# One Histidine, Two Antibody Chains

Consider a histidine in a surface loop of the target, touched by both chains of an antibody at once. What does it ask of its neighbors, and what do the residues around it ask? The target is a Rieske domain-containing protein from Actinomycetota, and the binder is an antibody Fv.

Target: MSWHVVSELDHLELNTPLQFDLDGDQVLVVRTANGVFAVSDVCSHAEVSLSEGTVTDQTIECWLHGAKFDLDSGEAVCLPATRPIETYAVRINEDSVHPVVEISIKNQEQE

Starting antibody: VH: EVKLEESGGGLVQPGGSMKLSCAASGFKRRLHYVDWVRQSPEKGLEWVAEIYRHRGELAIHYAESVKGRFTVSRDDSKSSVYLQMNSLRAEDTGIYYCSGDPFTYWGQGTLVTVSA VL: QVVLTQSPGIMSASPGEKVTITCSASSSVMIIYWFQQKPGTSPKLWIYSTSNLASGVPARFRGSGSGTSYSLTISRMEAEDAATYYCQQDLSYPFTFGGGTKLEIK

This is the structural model for those sequences.
Amino acid sequence: MSWHVVSELDHLELNTPLQFDLDGDQVLVVRTANGVFAVSDVCSHAEVSLSEGTVTDQTIECWLHGAKFDLDSGEAVCLPATRPIETYAVRINEDSVHPVVEISIKNQEQE
Amino acid sequence: EVKLEESGGGLVQPGGSMKLSCAASGFKRRLHYVDWVRQSPEKGLEWVAEIYRHRGELAIHYAESVKGRFTVSRDDSKSSVYLQMNSLRAEDTGIYYCSGDPFTYWGQGTLVTVSA
Amino acid sequence: QVVLTQSPGIMSASPGEKVTITCSASSSVMIIYWFQQKPGTSPKLWIYSTSNLASGVPARFRGSGSGTSYSLTISRMEAEDAATYYCQQDLSYPFTFGGGTKLEIK
Repeated sequence: MSWHVVSELDHLELNTPLQFDLDGDQVLVVRTANGVFAVSDVCSHAEVSLSEGTVTDQTIECWLHGAKFDLDSGEAVCLPATRPIETYAVRINEDSVHPVVEISIKNQEQE
Repeated sequence: EVKLEESGGGLVQPGGSMKLSCAASGFKRRLHYVDWVRQSPEKGLEWVAEIYRHRGELAIHYAESVKGRFTVSRDDSKSSVYLQMNSLRAEDTGIYYCSGDPFTYWGQGTLVTVSA
Repeated sequence: QVVLTQSPGIMSASPGEKVTITCSASSSVMIIYWFQQKPGTSPKLWIYSTSNLASGVPARFRGSGSGTSYSLTISRMEAEDAATYYCQQDLSYPFTFGGGTKLEIK
């Protein structure tokens, strides 16, 4: 497990997904009224970037075919998507004066 | 269209006082952080102060060079932040910017000249 | 206080040339901002959180670094990129700026 700093909390606009490349992993990060969430940026249905889609009601909708995924669980919530997307742990580091958002990326498997 | 606009700059004698205003317009939500930054040829960009709310209370922090002489205040009903500058010195001369959320939005600046 | 030292202070580059500007911190920081400023205008947010391009910034710009060493890179210099660039940290008081790098077009 390694933690990657992606942004100051206040640079994350509500319901505005951003894409990050974290050691080769394409990660979508978004702030909603319920918190900050991180999921795979690759739509499991169409392999397009989810960060180009729309965030509503705790879901990210793919722009190409309208596949929707829950931001907290990664589960597909309607057709055409049937497979979930990966989620990542998020923490807010308040050690700095302006809090920063960190995303956990697994960098070594534990036996 | 979002906009920050500074006003109140001008010429002032050493030891004098001046109050700058920063008016916010066009924002859909209140700015969380507002900072004052000044610029001069001699010192470049220099952070002056920050004001924000932390758990419902105002938090205000100042650069050491202005602490005790400058006071930041905020009036949310007017969407404005103020910088009261007292005991002004020649080294306070510069262009004063306000910046918001943090350092994302910048006004055009207002010139303060402290000269005998 | 975290001191930010930019290098070089002034440089020139021809159109199409790769440009690298560095920002060195006296102690470790988690992220750095970059600002572009042209004469007679206010600073503009250019790169935030080390590597994120602000709205409207051309894709030829890249920010990178960690710890005490950060850089701004232009893959192919264009005339409009001539400006002064400042780095900044805002994670510990007092917030501090680099001294600036004036980038000129040849």

The binding effects and structures discussed here are all computed; none has been measured in a laboratory. Numbering runs sequentially along each chain shown. H: and L: mark the antibody's heavy and light chains, and residues without a prefix belong to the target.

That histidine is His98. In the starting model, H:Tyr33, H:Glu50, H:Pro102, L:Asp90 and L:Phe95 all contact it. Nearby, L:Tyr33 holds Glu8 and His11, while H:His32 holds Asp10. Every variant is built from the reference, meaning the best-ranked design so far, and replaces it only if predicted to be better.

## 1. H:Tyr33 to glutamine, L:Leu91 to tyrosine

Q: Is the variant with glutamine in place of H:Tyr33 and tyrosine in place of L:Leu91 a poorer binder of the target than the reference?

A: Yes, a much poorer binder, by prediction. In the reference, H:Tyr33 in CDR-H1 lies against Asp10 and His98. L:Leu91 in CDR-L3 touches Glu8 and Ser96 and pairs backbone to backbone with Val97. The variant yields no pose worth trusting, so its new contacts are unknown. Glutamine lacks tyrosine's aromatic ring, which may matter beside His98, but the two substitutions are not separated. The reference stays.

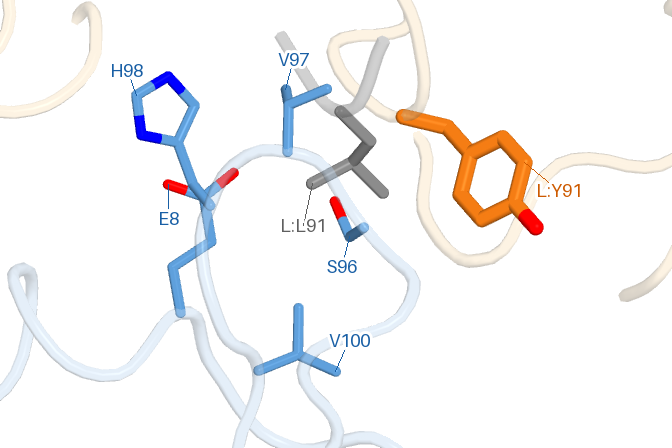
Close-up of tyrosine in place of L:Leu91, with the old side chain gray, the new one orange and the target's Glu8, Ser96, Val97, His98 and Val100 blue. Each close-up shows one of several predicted models, with close polar atoms joined by dashes; only those that persist from model to model count as bonds in the text.

## 2. L:Tyr48 to threonine, L:Leu91 to tyrosine

Q: Would ordering threonine in place of L:Tyr48, together with tyrosine in place of L:Leu91, give me a better binder than I have now?

A: Yes, a better binder is predicted. Framework residue L:Tyr48 lies against His11; threonine hydrogen-bonds to it instead. L:Tyr91 keeps the backbone pairing with Val97 and the contact with Ser96, but trades Glu8 for Asp95. H:Thr104 also gains a hydrogen bond to His11. Tyrosine's greater reach may explain the Asp95 contact, though the pair shares the credit. This variant becomes the reference.

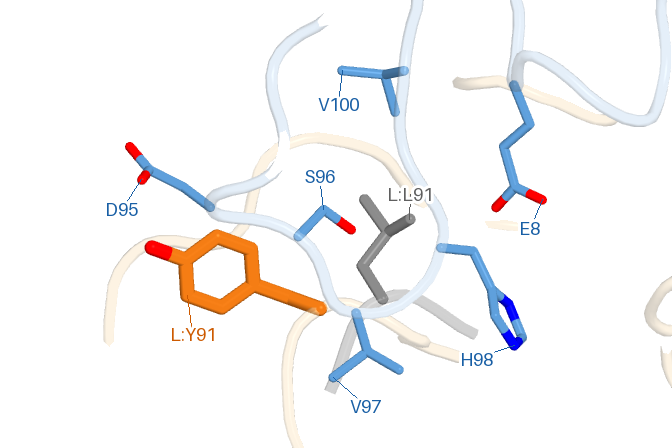
Close-up of tyrosine in place of L:Leu91, near the target's Glu8, Asp95, Ser96, Val97, His98 and Val100.

## 3. H:Asp101 to asparagine, L:Thr48 to serine

Q: Could you give me your best estimate of whether asparagine in place of H:Asp101 with serine in place of L:Thr48 strengthens, weakens or preserves binding to the target?

A: Strengthens, by this computed estimate. Residue H:101, in CDR-H3, keeps its backbone hydrogen bond to His11 after the change. L:Ser48 loses threonine's hydrogen bond to His11 and makes only slight contact. Asparagine is neutral, and the starting model places H:Asp101 near the like-charged Asp10, so removing that charge is a plausible benefit. Neither substitution is tested alone. The variant is the new reference.

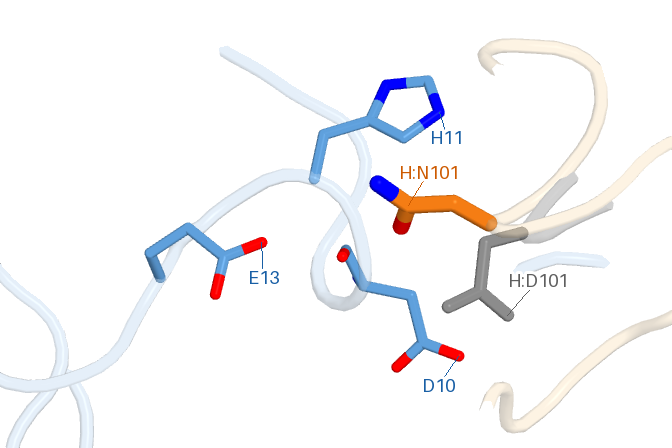
Close-up of asparagine in place of H:Asp101, near the target's Asp10, His11 and Glu13.

## 4. L:Ser49 to glutamate, L:Tyr93 to leucine

Q: With respect to the target, would you kindly let me know whether the variant with glutamate in place of L:Ser49 and leucine in place of L:Tyr93 is predicted to be an improvement on the reference?

A: No, a large step backward. L:Ser49 in CDR-L2 uses its side chain to hydrogen-bond to the backbone of Glu8, and L:Tyr93 in CDR-L3 rests on Val97. The model offers no reliable placement for either replacement. A second negative charge near Glu8 could be unwelcome, but leucine's part cannot be ruled out. The reference is unchanged.

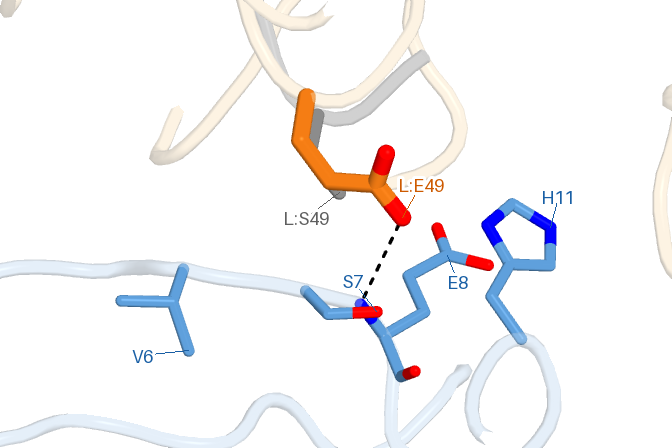
Close-up of glutamate in place of L:Ser49, near the target's Val6, Ser7, Glu8 and His11.

## 5. L:Tyr91 to leucine

Q: Is the variant with leucine in place of L:Tyr91 a poorer binder of the target than the reference?

A: Yes, far poorer, according to the prediction. This substitution stands alone, so it isolates the position. Leucine keeps Ser96 and the backbone pairing with Val97 but loses Asp95. Elsewhere, L:Ser49 loses its hydrogen bond to the Glu8 backbone, while L:Asp90 gains a backbone one to His98. The likely reason is that leucine is smaller and has no polar group to offer. Tyrosine stays in the reference.

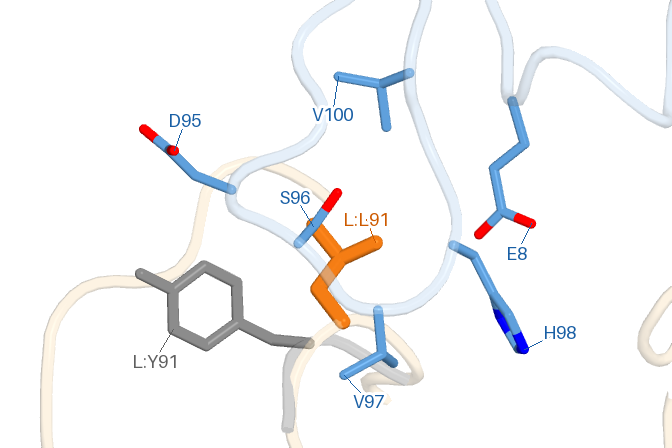
Close-up of leucine in place of L:Tyr91, near the target's Glu8, Asp95, Ser96, Val97, His98 and Val100.

## 6. H:Arg29 to glycine, L:Asp90 to tyrosine

Q: Would ordering glycine in place of H:Arg29 and tyrosine in place of L:Asp90 give me a better binder than I have now?

A: No, a much worse binder is expected. H:Arg29 in CDR-H1 forms a salt bridge with Glu13 but sits near Arg31, a like charge. L:Asp90 in CDR-L3 hydrogen-bonds to His98, though it lies close to the negative Glu8. No dependable pose emerges for the variant. Tyrosine is bulkier than aspartate and carries no charge, which may disturb the His98 contact; the glycine could also contribute. The reference holds.

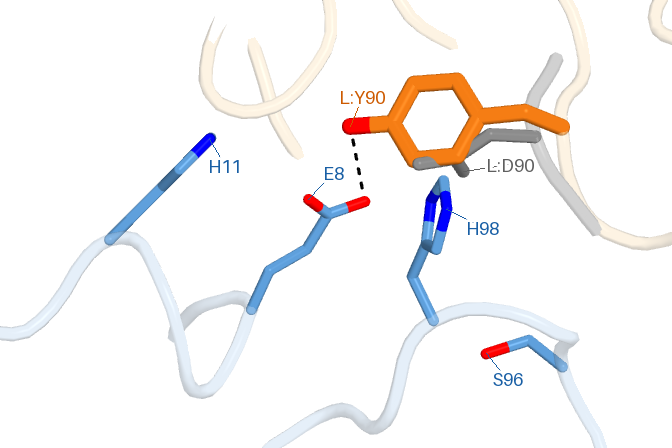
Close-up of tyrosine in place of L:Asp90, near the target's Glu8, His11, Ser96 and His98.

## 7. L:Met30 to serine

Q: Could you give me your best estimate of whether serine in place of L:Met30 strengthens, weakens or preserves binding to the target?

A: Preserves it, by this modelled estimate. L:Met30 in CDR-L1 lies against Asn93 and Val100, whereas the short serine makes only a faint contact with Ser96. The lost contacts seem to contribute little to the predicted binding. With no gain to carry forward, the reference keeps methionine.

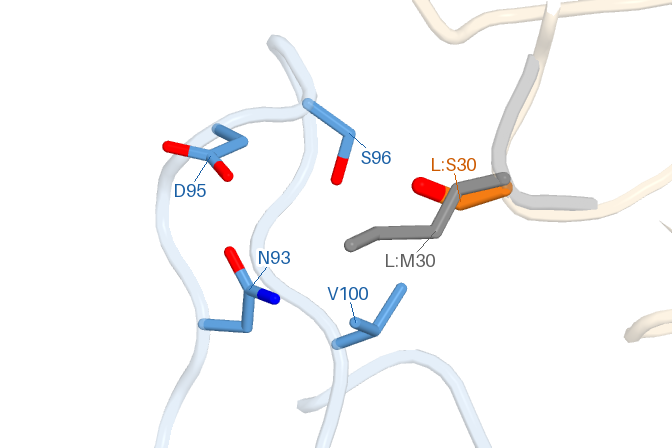
Close-up of serine in place of L:Met30, near the target's Asn93, Asp95, Ser96 and Val100.

## 8. H:Thr104 to glycine, L:Phe95 to asparagine

Q: With respect to the target, would you kindly let me know whether glycine in place of H:Thr104 with asparagine in place of L:Phe95 is predicted to be an improvement on the reference?

A: No, a big step backward. H:Thr104 in CDR-H3 hydrogen-bonds to His11, and L:Phe95 in CDR-L3 covers Val97 and His98. Neither replacement can be placed with confidence. Glycine has no side chain to bond with, and asparagine is polar where phenylalanine is greasy and aromatic; either loss, or both, could be responsible. The reference remains.

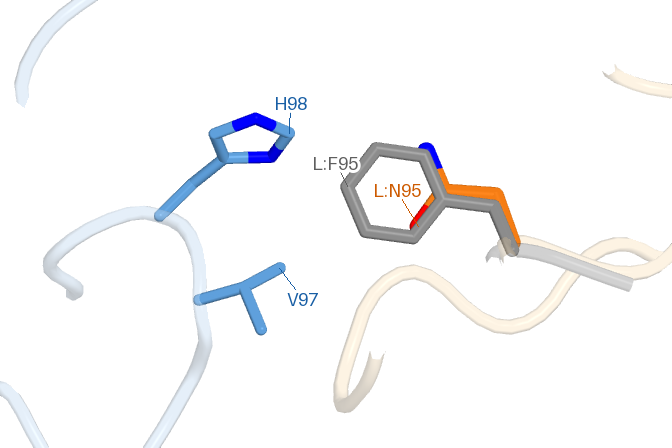
Close-up of asparagine in place of L:Phe95, near the target's Val97 and His98.

## 9. H:Pro102 to isoleucine, L:Phe95 to tyrosine

Q: Is the variant with isoleucine in place of H:Pro102 and tyrosine in place of L:Phe95 a poorer binder of the target than the reference?

A: Yes, it is predicted to be poorer by a wide margin. H:Pro102 in CDR-H3 touches His98 and makes a backbone hydrogen bond to His11; L:Phe95 touches Val97 and His98. The variant's pose is too uncertain to read. Isoleucine lacks proline's rigid ring, and tyrosine adds a polar hydroxyl to phenylalanine, but the contacts cannot say which matters. Neither is adopted.

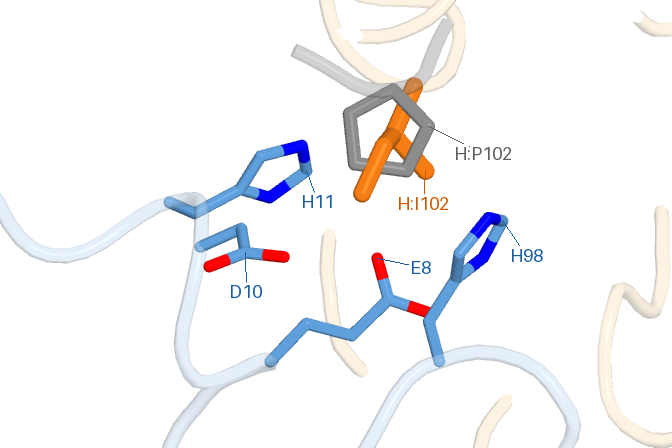
Close-up of isoleucine in place of H:Pro102, near the target's Glu8, Asp10, His11 and His98.

## 10. L:Asn52 to serine, L:Tyr91 to leucine

Q: Would ordering serine in place of L:Asn52 and leucine in place of L:Tyr91 give me a better binder than I have now?

A: No, a far worse one, the model predicts. L:Asn52 in CDR-L2 loses its side-chain hydrogen bond to the Val6 backbone, since the smaller serine scarcely meets Val6 or Phe20. Leucine again gives up Asp95, and L:Tyr33 loses its hydrogen bond to His11. Leucine alone already brings a large predicted loss, so serine's share stays unknown. The reference stands.

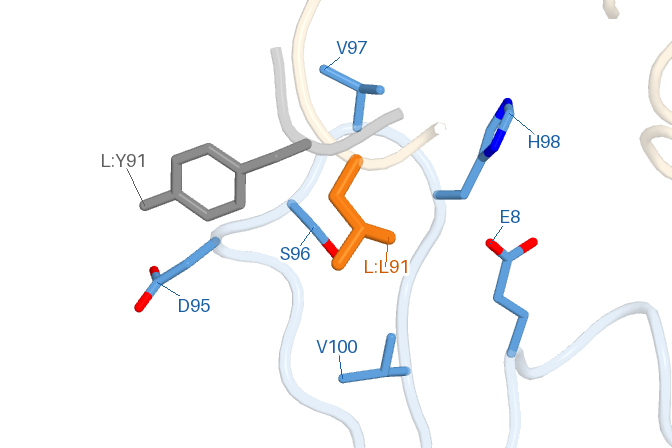
Close-up of leucine in place of L:Tyr91 in the paired variant, near the target's Glu8, Asp95, Ser96, Val97, His98 and Val100.

## 11. L:Ile31 to glutamate, L:Asp90 to asparagine

Q: Could you give me your best estimate of whether glutamate in place of L:Ile31 with asparagine in place of L:Asp90 strengthens, weakens or preserves binding to the target?

A: Weakens, and severely, by this computed estimate. In the reference, L:Ile31 in CDR-L1 rests on Glu8 and L:Asp90 bonds to His98. The variant is modelled in a different pose, with glutamate grazing His45 and His65 and asparagine grazing Arg83. Glutamate would put a negative charge beside Glu8, a possible reason to leave the site, but the pair cannot be untangled. The reference is kept.

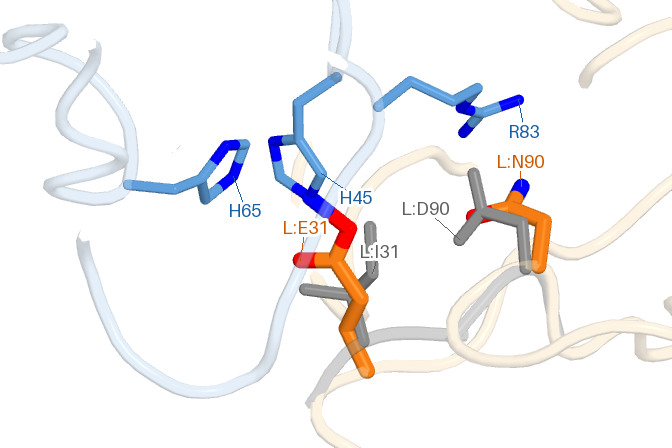
The old binder laid onto the new pose for glutamate in place of L:Ile31 and asparagine in place of L:Asp90, with the target's His45, His65 and Arg83.

## 12. H:Asn101 to arginine, L:Tyr91 to leucine

Q: With respect to the target, would you kindly let me know whether arginine in place of H:Asn101 with leucine in place of L:Tyr91 is predicted to be an improvement on the reference?

A: No, a step backward, and a large one. H:Asn101 makes a backbone hydrogen bond to His11, and L:Tyr91 contacts Asp95 and Ser96. No convincing pose shows what replaces them. The leucine is enough to explain a large loss, given its predicted effect alone, so arginine's effect is undetermined. The reference does not move.

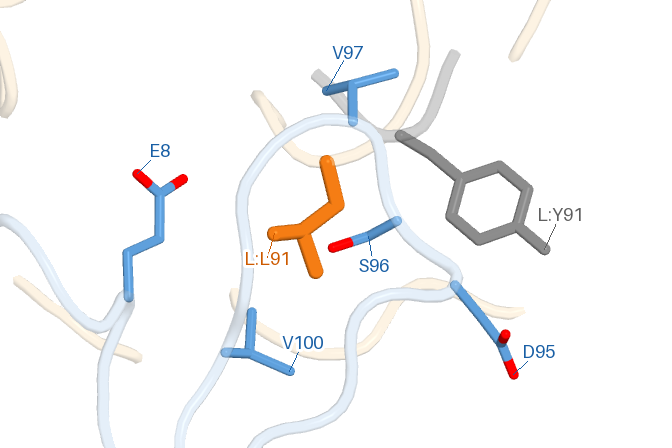
Close-up of leucine in place of L:Tyr91 in the variant with H:Arg101, near the target's Glu8, Asp95, Ser96, Val97 and Val100.

## 13. H:Arg29 to glutamate

Q: Is the variant with glutamate in place of H:Arg29 a poorer binder of the target than the reference?

A: No, it is predicted to be a better binder. The arginine's salt bridge with Glu13 disappears, and glutamate makes only a light contact with Leu14. In exchange, the like charge near Arg31 is gone, and H:Phe103 now lies against His98. Relief from that repulsion may outweigh the lost salt bridge, though the contacts do not settle it. Glutamate enters the reference.

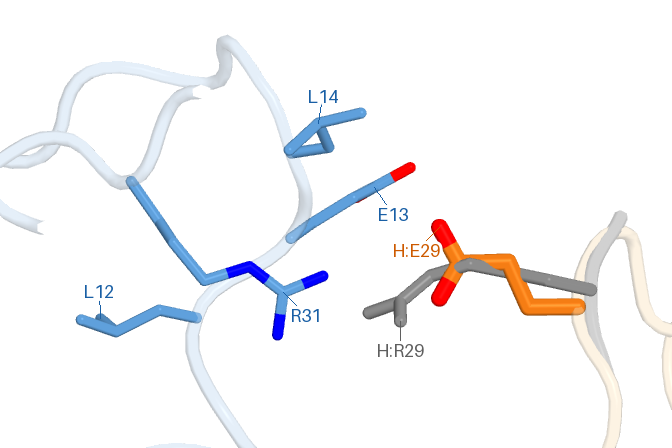
Close-up of glutamate in place of H:Arg29, near the target's Leu12, Glu13, Leu14 and Arg31.

## 14. H:Thr104 to lysine, L:Tyr33 to arginine

Q: Would ordering lysine in place of H:Thr104 and arginine in place of L:Tyr33 give me a better binder than I have now?

A: No, a much worse binder, by prediction. Lysine gains a salt bridge with Glu13 and arginine gains one with Glu8. Yet L:Tyr33, in CDR-L1, gives up its contacts with His11, H:Thr104 gives up its hydrogen bond there, and H:Phe103 leaves His98. The new charge pairs apparently do not repay those losses. The reference is retained.

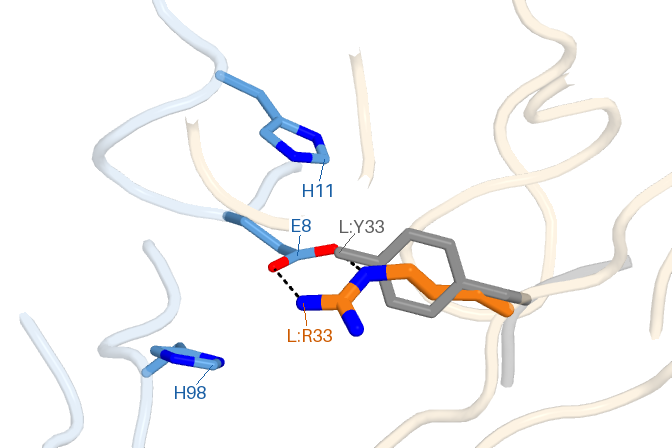
Close-up of arginine in place of L:Tyr33, near the target's Glu8, His11 and His98.

## 15. L:Met30 to threonine, L:Ser49 to glutamine

Q: Could you give me your best estimate of whether threonine in place of L:Met30 with glutamine in place of L:Ser49 strengthens, weakens or preserves binding to the target?

A: Weakens, by a large predicted margin. Threonine makes only faint contacts with Val5, Ser96 and Val100. Glutamine reaches Ser7 and hydrogen-bonds to His11, but loses serine's bond to the Glu8 backbone, and H:Phe103 loses His98. Glutamine's extra length may not suit this spot, though threonine's share is unresolved. The reference stays as it is.

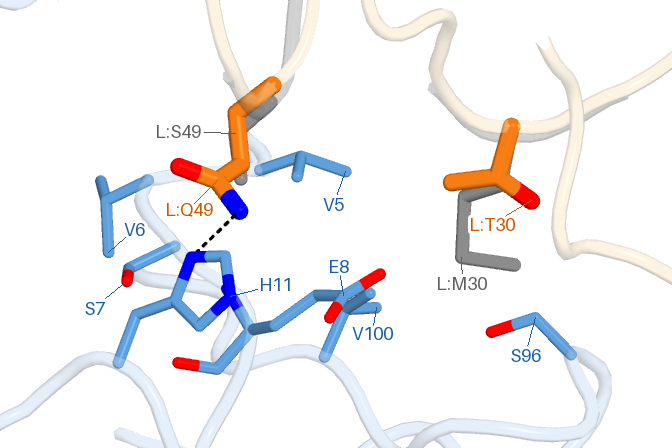
Close-up of threonine in place of L:Met30 and glutamine in place of L:Ser49, near the target's Val5, Val6, Ser7, Glu8, His11, Ser96 and Val100.

## The design that remains

The best design carries H:Glu29, H:Asn101, L:Ser48 and L:Tyr91, and is predicted to bind far better than the start.

Final antibody: VH: EVKLEESGGGLVQPGGSMKLSCAASGFKERLHYVDWVRQSPEKGLEWVAEIYRHRGELAIHYAESVKGRFTVSRDDSKSSVYLQMNSLRAEDTGIYYCSGNPFTYWGQGTLVTVSA VL: QVVLTQSPGIMSASPGEKVTITCSASSSVMIIYWFQQKPGTSPKLWISSTSNLASGVPARFRGSGSGTSYSLTISRMEAEDAATYYCQQDYSYPFTFGGGTKLEIK

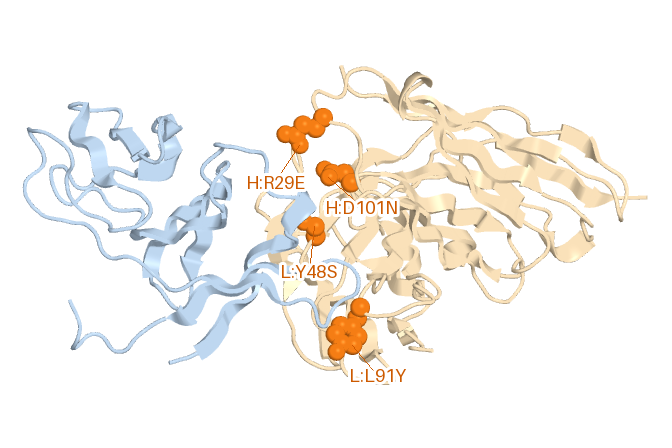
The whole final complex, with the target pale blue, the binder pale orange and the side chains that differ from the start shown as orange spheres.

## What this target wants from a binder

The clearest lesson is at L:91, where the predictions favor tyrosine over leucine: the swap to leucine is costly even alone. At H:29 they favor glutamate over arginine, near Arg31. L:30 tolerates serine as well as methionine.

Around His98, the predictions favor keeping aromatic H:Tyr33 and L:Phe95, compact H:Pro102 and acidic L:Asp90. Around His11 and Glu8, they favor L:Tyr33, H:Thr104 and the small, polar L:Ser49. These positions change only in pairs, so each preference is provisional, as are those for neutral H:Asn101 and for L:Ser48. L:Ile31 and L:Asn52 are best left alone until tested singly.

What to avoid? The predictions advise against trading a well-fitted contact for a new charge, and against adding negative charge beside Glu8, though that second warning rests on paired substitutions.